Scientist: The target is a PH domain-containing protein from Arenimonas: MDERDEWLTRLRKMRLSWPVRCARTFTPEEMARLSEGLWPASLEDRWVVWHDAGLLRAWRGATGECIYEAELTVDDGGAGHCRILRVCDEPDMYTRSAADAGELDRFEGVLALLLGRRREAAA

The starting nanobody, numbered sequentially, is: QVQLAESGGGLVQPGGSLRLSCSASGGLFGIDAMGWYRQAPGKQRELVASIYVKSGRPTNYADSVKGRFTISRDNVEKRVYLEMNNLKPEDTAVYYCNADGPDSDYWGQGTQVTVSS

Computed backbone of the complex, before any changes:
């Protein structure tokens, strides 16, 4: 079982959530990176990020709880579009930002962990 | 800023027990979970057990410690404990307390646990 498969047995589905308006778009190249996902191999990577079957999700590595979920629509050019970001609304599992804008800022920081990285050559 | 202090480590014979304690100072703002990790020489630091701060419900145990270790918390004193029973030589490691939130995490300095006859 590879590292992704091990993670998938521990990652949980989002339960209670509230919607935040989101205008984030992703280039086709970014969509490909999101579909590959971020699967932590070290403690520096505290988030799991993955797009599968139209759902972009981010999980806390330490707990396996899903914090962010976005349904993405993909246009004819292969770009992804987010209109609504669902944010975990379970205060005993997740300490949310004071405002929706704070959640959008955190989401961008989480995405940057994957999309801001230089792509490394396959071993 | 959360500051973590571990205690309770030491030398114990196989089959013995230890109780680790982690105190948190500076408050737990922005912290959702606390836990224990361990690192043996030459190995990566690994999760041992974790617990939600607000509910006191354990989230995870490493398979290697299930049934032998119990994580718990003291809501009043903001302490997290690891009860370690039936200790084995492979449990020998430095044990670190961790406090984890969406924007940051914090680590203690570590406490040595040595299981040897």
């Amino acid at each position: 079982m590879d590292e992704r498969d091990e993670w998938l047995t521990r990652l949980r589905k989002m339960r209670l959530s509230w919607p935040v308006r989101c205008a984030r778009t992703f280039t086709p190249e970014e969509m490909a990176r999101l579909s590959e996902g971020l699967w932590p191999a070290s403690l520096e990577d505290r988030w799991v990020v993955w797009h599968d079957a139209g759902l972009l999700r981010a999980w806390r590595g330490a707990t396996g709880e899903c914090i962010y979920e976005a349904e993405l629509t993909v246009d004819d050019g292969g770009a992804g579009h987010c209109r609504i970001l669902r944010v975990c609304d379970e205060p005993d599992m997740y300490t949310r930002s004071a405002a929706d804008a704070g959640e959008l800022d955190r989401f961008e920081g989480v995405l940057a962990l994957l999309l801001g990285r230089r792509r490394e050559a396959a071993a | 800023q959360v500051q973590l202090a571990e205690s309770g480590g030491g030398l114990v014979q196989p089959g013995g027990s230890l109780r680790l304690s982690c105190s948190a100072s500076g408050g737990l703002f922005g912290i959702d979970a606390m836990g224990w990790y361990r690192q043996a020489p030459g190995k990566q630091r690994e999760l041992v057990a974790s617990i939600y701060v607000k509910s006191g419900r354990p989230t995870n145990y490493a398979d290697s410690v299930k049934g032998r270790f119990t994580i718990s918390r003291d809501n009043v004193e903001k302490r997290v404990y690891l009860e370690m029973n039936n200790l084995k030589p492979e449990d020998t490691a430095v044990y670190y307390c961790n406090a984890d939130g969406p924007d940051s995490d914090y680590w203690g300095q570590g406490t040595q646990v040595t299981v040897s006859s």

All structures and binding outcomes here are computed, not measured.

What does Asp32Met/Tyr52Asn do to the nanobody?

Colleague: The modelled interface deteriorates sharply. In the starting design, our reference, CDR1's Asp32 hydrogen-bonds to target Thr95 and rests against Met93 and Tyr94, while CDR2's Tyr52 hydrogen-bonds to target Arg12 and Glu65. The variant has no reliable pose, and either replacement could be responsible.

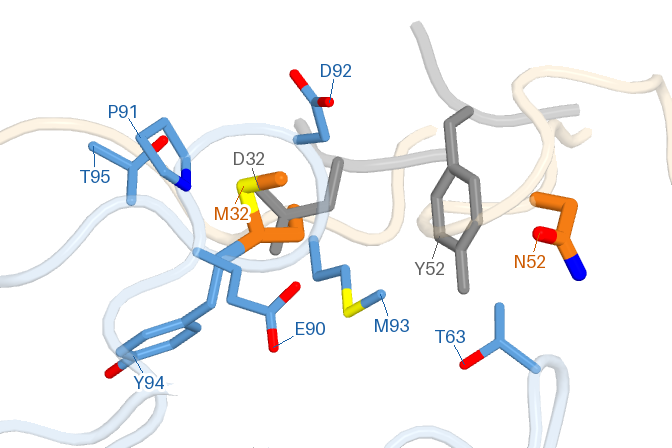
Asp32Met/Tyr52Asn near target Met93 and Thr95, with old side chains gray, new ones orange and target residues blue. Dashes in these pictures mark polar contacts in a single prediction; the text goes by what most predictions agree on, which may be fewer bonds.

Scientist: What about Tyr52Trp/Lys54Arg, both in CDR2?

Colleague: The modelled interface improves, making this the reference. Trp52 gives up tyrosine's hydrogen bonds but spreads its larger ring over target Thr63 as well as Glu65 and Met93. Arg54 keeps lysine's hydrogen bond to the target's Pro91 backbone and trades contact with Asp92 for a bond to Thr95. Either could contribute.

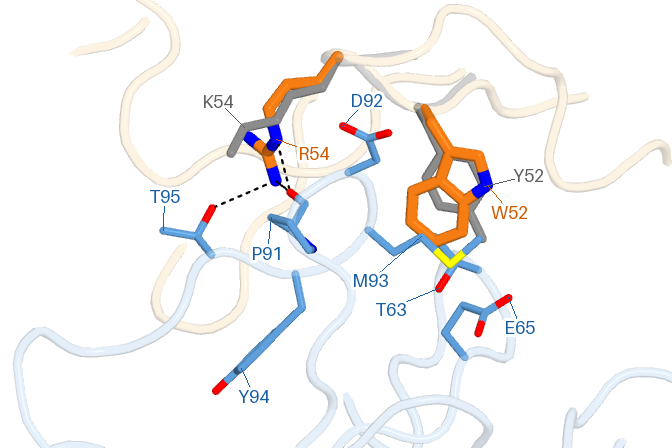
Tyr52Trp/Lys54Arg with target Thr63, Glu65, Pro91, Met93 and Thr95.

Scientist: And Gly101Tyr, in CDR3?

Colleague: The modelled interface is essentially unchanged, so the reference stays. Glycine's backbone hydrogen-bonds to target Arg46 and Arg60; tyrosine's keeps only the Arg46 bond. Gains elsewhere, including a salt bridge from binder Asp32 to target Arg60, may offset the losses.

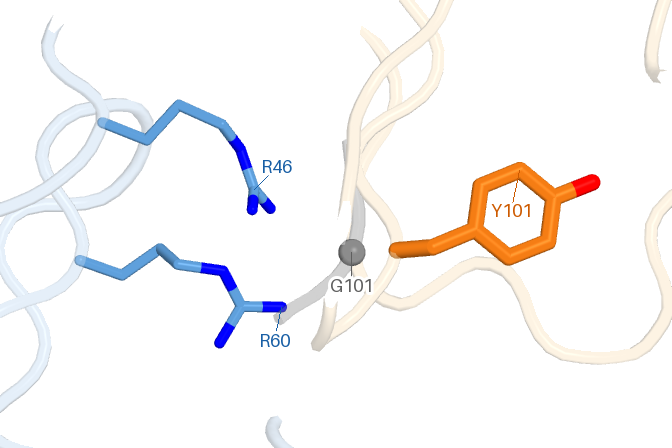
Gly101Tyr with target Arg46 and Arg60.

Scientist: How does Ser55Ala/Asp103Asn fare?

Colleague: It brings a large deterioration, with no dependable model of the complex. CDR2's Ser55 lies against target Asp92, and CDR3's Asp103 forms a salt bridge with target Arg106. Neutral asparagine cannot supply that charge pairing, a plausible cause, though serine's hydroxyl disappears too.

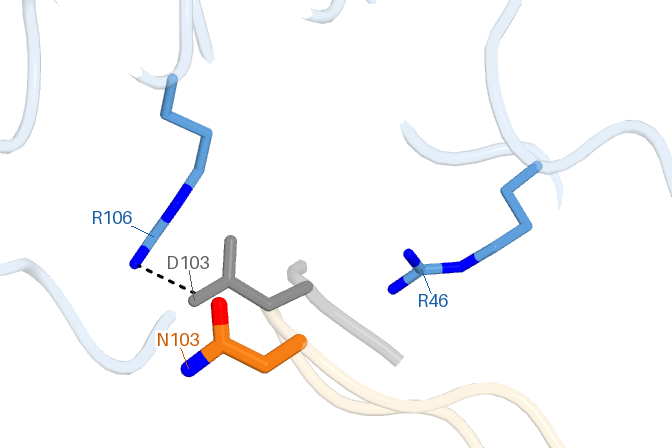
Asp103Asn with target Arg46 and Arg106.

Scientist: What happens with Asp32Ile/Gly101Glu?

Colleague: The modelled interface deteriorates greatly, and placement becomes uncertain. Isoleucine's side chain cannot reproduce Asp32's hydrogen bonding to target Thr95. Position 101 accepts tyrosine, so it needn't be glycine, but glutamate could still be disruptive.

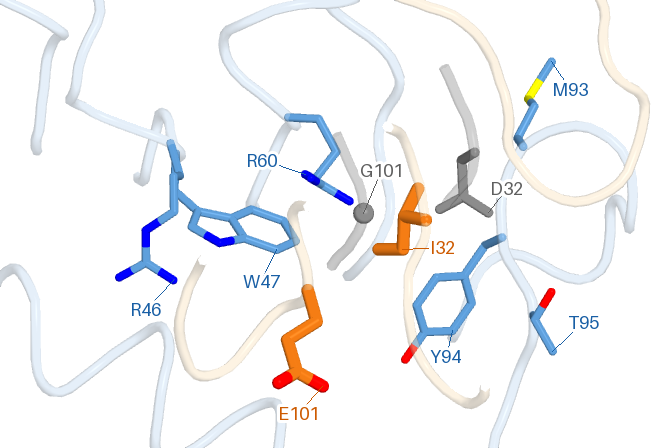
Asp32Ile/Gly101Glu with target Arg46, Arg60 and Thr95.

Scientist: And Asp32Asn/Pro102Ala?

Colleague: Here the modelled interface deteriorates markedly, leaving no trustworthy pose. Asparagine preserves Asp32's shape but not its charge. Alanine removes the proline ring that sits against target Tyr94, Thr95 and Arg106, and may loosen CDR3. The effects can't be separated.

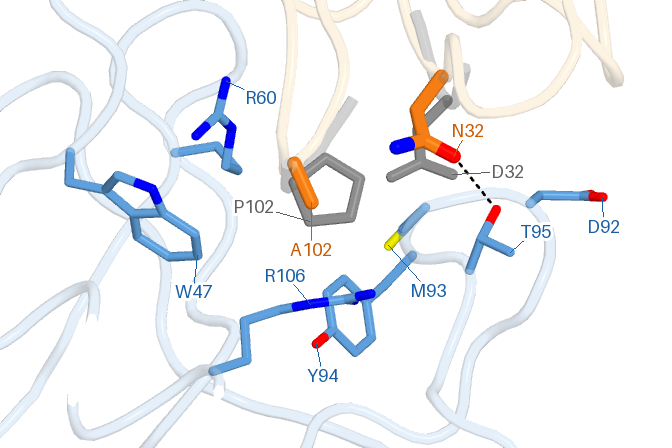
Asp32Asn/Pro102Ala with target Tyr94, Thr95 and Arg106.

Scientist: What comes of Asp32Glu/Arg54Glu?

Colleague: A steep deterioration, with no settled docking. Glu32 keeps the charge but is longer. Glu54 cannot donate arginine's hydrogen bonds to target Pro91 and Thr95, and might be repelled by target Asp92.

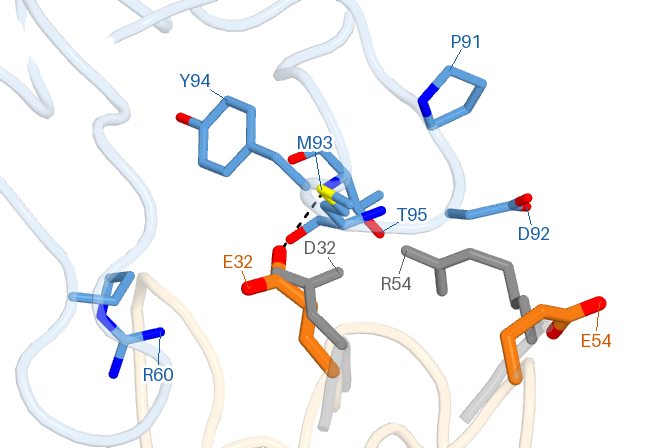
Asp32Glu/Arg54Glu with target Pro91, Asp92 and Thr95.

Scientist: How about Arg57Leu/Pro102Asp?

Colleague: The modelled interface deteriorates badly, and no convincing pose emerges. CDR2's Arg57 only grazes target Met93, whereas Pro102 nestles against target Tyr94. Putting a charge in place of that nonpolar ring could be costly, but the leucine may matter too.

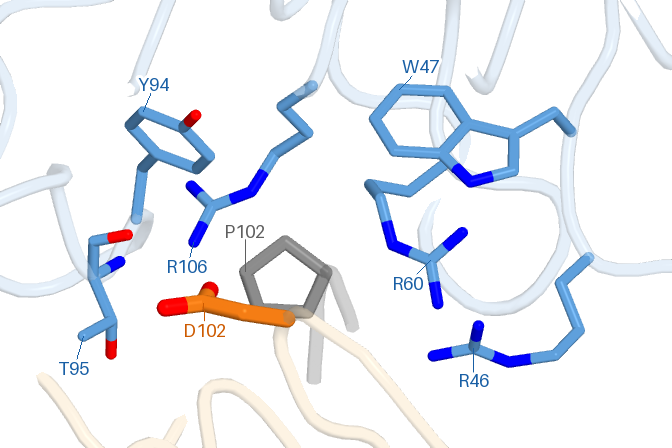
Pro102Asp, overlaid on the reference pose, with target Tyr94, Thr95 and Arg106.

Scientist: And Arg57Asn alone?

Colleague: That is enough for a large deterioration of the modelled interface. Asn57 has no lasting target contact, and hydrogen bonds vanish from binder Asn60 to target Thr63 and from binder Ser104 to target Arg46. Arginine's faint contact with Met93 doesn't explain this; its role may be indirect.

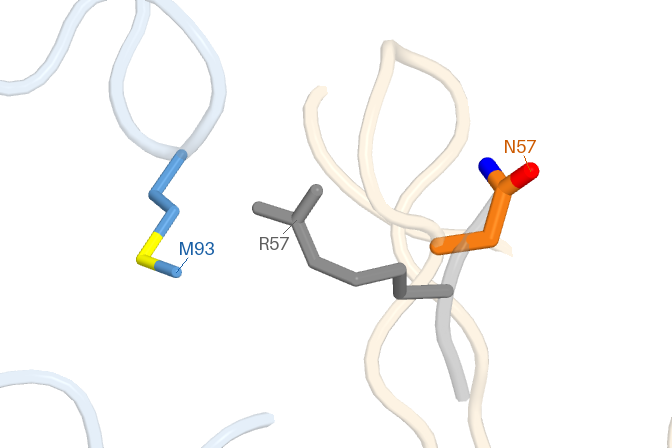
Arg57Asn with target Met93.

Scientist: What does Asp32Glu/Arg54Asn give?

Colleague: The modelled interface deteriorates severely. Glu32 keeps aspartate's packing and its bond to the target's Thr95 backbone, but loses the bond to that residue's side chain. Short Asn54 merely brushes target Pro91 and Asp92, without arginine's hydrogen bonds. Side-chain length may matter at both positions.

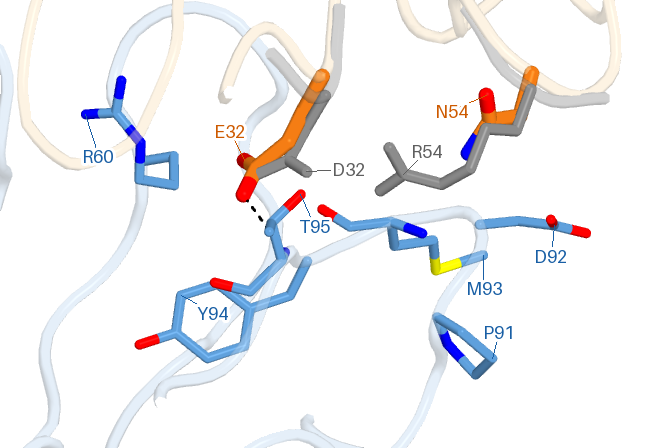
Asp32Glu/Arg54Asn with target Pro91, Asp92 and Thr95.

Scientist: What about Ala33Gly/Asp100Ser?

Colleague: The deterioration is large, and the complex can't be modelled reliably. CDR1's Ala33 hardly reaches target Thr63, but CDR3's Asp100 forms salt bridges with target Arg46 and Arg60. Losing that charge seems the likelier cause, although glycine could also loosen CDR1.

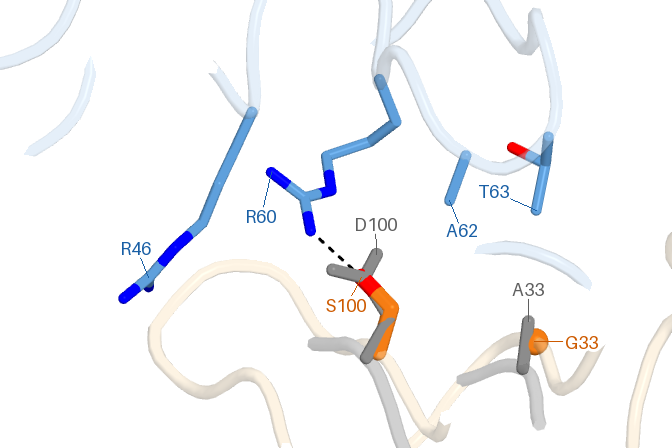
Ala33Gly/Asp100Ser with target Arg46, Arg60 and Thr63.

Scientist: And Ser50Arg/Thr59Ile, in CDR2?

Colleague: This pair improves the modelled interface and becomes the reference. Arg50 lies against target Ala62, which serine scarcely reaches. Ile59 loses threonine's backbone hydrogen bond to target Arg12 and only skims Thr63, while binder Pro102 shifts its contact from target Thr95 to Trp47. Arginine's reach may help, but neither replacement is tested alone.

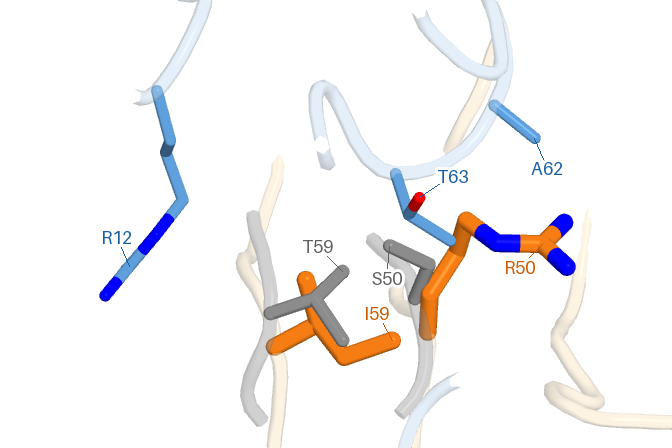
Ser50Arg/Thr59Ile with target Arg12, Ala62 and Thr63.

Scientist: What if position 52 goes back, with Trp52Tyr?

Colleague: The modelled interface deteriorates, so tryptophan stays. Tyrosine regains a hydrogen bond to target Glu65 and still touches Met93, but loses contact with Thr63. This single replacement suggests that broad ring coverage is worth more here than the hydroxyl's bond.

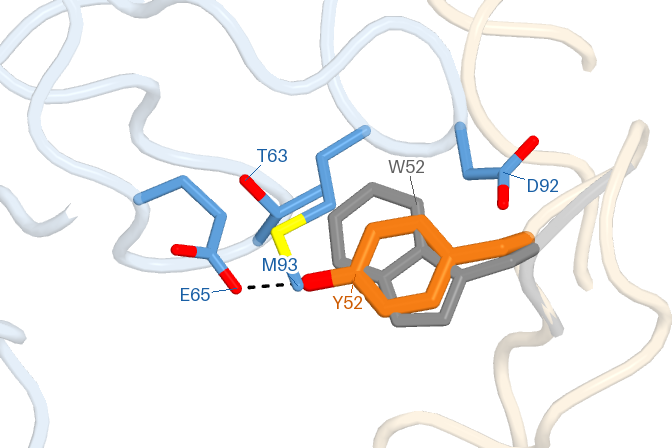
Trp52Tyr with target Thr63, Glu65 and Met93.

Scientist: How does Asp32Trp/Arg50Lys turn out?

Colleague: With a major deterioration and no credible pose. Tryptophan may be too bulky for Asp32's place beside target Met93, Tyr94 and Thr95. Lysine keeps Arg50's charge, though perhaps not its fit against target Ala62.

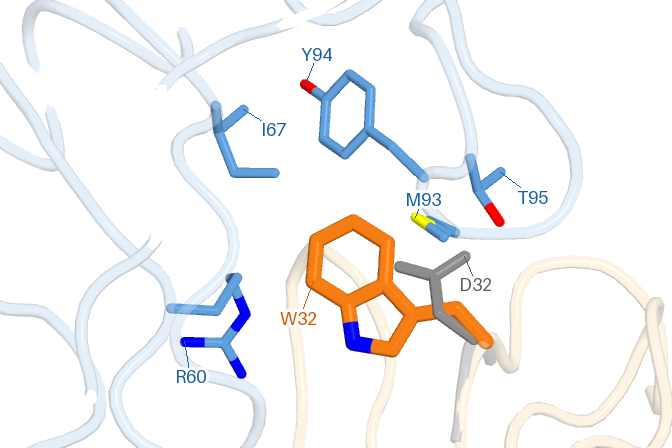
Asp32Trp, overlaid on the reference pose, with target Met93, Tyr94 and Thr95.

Scientist: And Arg54Gln/Gly101Gln?

Colleague: The modelled interface deteriorates drastically, leaving the nanobody's position unresolved. Glutamine is shorter than Arg54 and uncharged, so it may fail to bridge target Pro91 and Thr95. Gln101 could also disturb the backbone bonds to target Arg46 and Arg60.

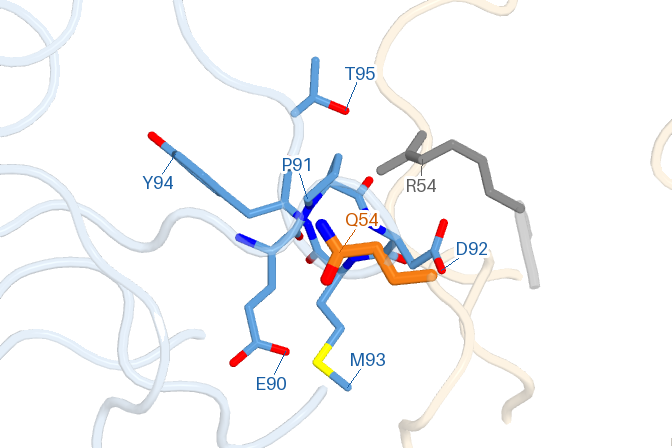
Arg54Gln, overlaid on the reference pose, with target Pro91, Asp92 and Thr95.

Scientist: What does Ala33Asn do in CDR1?

Colleague: It improves the modelled interface and becomes the reference. Asparagine settles against target Thr63, where alanine makes only glancing contact. No new hydrogen bond appears, so the benefit probably comes from filling space beside that polar residue.

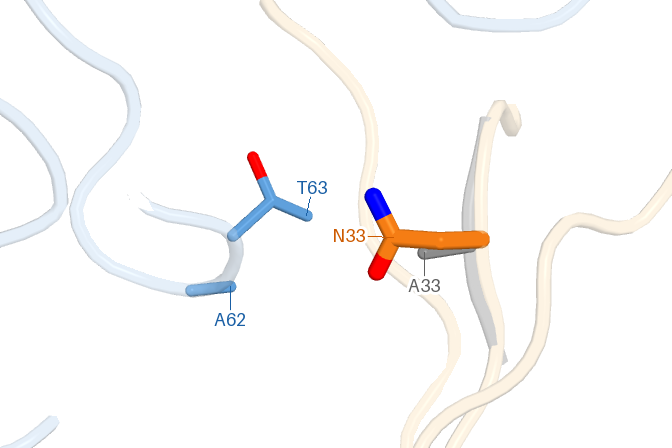
Ala33Asn with target Ala62 and Thr63.

Scientist: And Asp32Thr/Arg50Leu?

Colleague: The modelled interface deteriorates substantially. Leu50 still touches target Ala62, but Thr32 retains only the contact with target Met93, losing Tyr94 and the bonds to Thr95. Binder Arg54 also loses its bonds to target Pro91 and Thr95. That points toward position 32, without clearing the leucine.

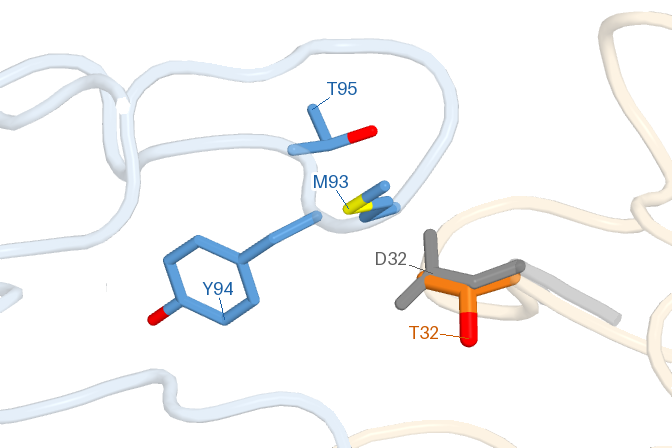
Asp32Thr with target Met93, Tyr94 and Thr95.

Scientist: Which design comes out best overall?

Colleague: The one carrying Ala33Asn/Ser50Arg/Tyr52Trp/Lys54Arg/Thr59Ile. Its modelled interface is confidently placed and greatly improved over the start.

Its sequence is: QVQLAESGGGLVQPGGSLRLSCSASGGLFGIDNMGWYRQAPGKQRELVARIWVRSGRPINYADSVKGRFTISRDNVEKRVYLEMNNLKPEDTAVYYCNADGPDSDYWGQGTQVTVSS

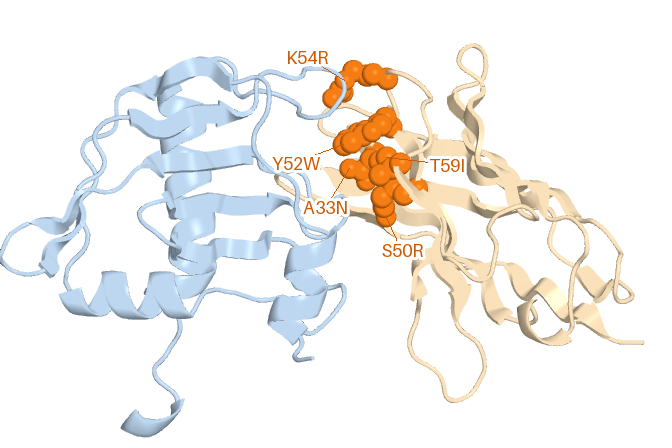
The final complex, with the target pale blue, the binder pale orange and side chains differing from the start as orange spheres.

Scientist: So what does this target want from a binder?

Colleague: The predictions favor acidic CDR3 residues facing its arginines: binder Asp100 against target Arg46 and Arg60, Asp103 against Arg106, and Asp105 against Arg46. Binder Pro102 supplies a compact ring beside target Tyr94, while framework Tyr37, Arg45 and Trp107 meet target Leu43, although those three are never varied.

Along the target's loop from Pro91 to Thr95, they favor a short acidic side chain at binder position 32 and a long hydrogen-bond donor, arginine, at 54. Around target Ala62 and Thr63, they favor fuller packing: asparagine at binder position 33, a broad tryptophan ring at 52, and arginine at 50, introduced together with Ile59.

They argue against neutralizing Asp100 or Asp103, shortening Arg54, or replacing Asp32 or Pro102, though that evidence comes entirely from paired replacements. Binder Arg57 is also best kept, however little it touches the target.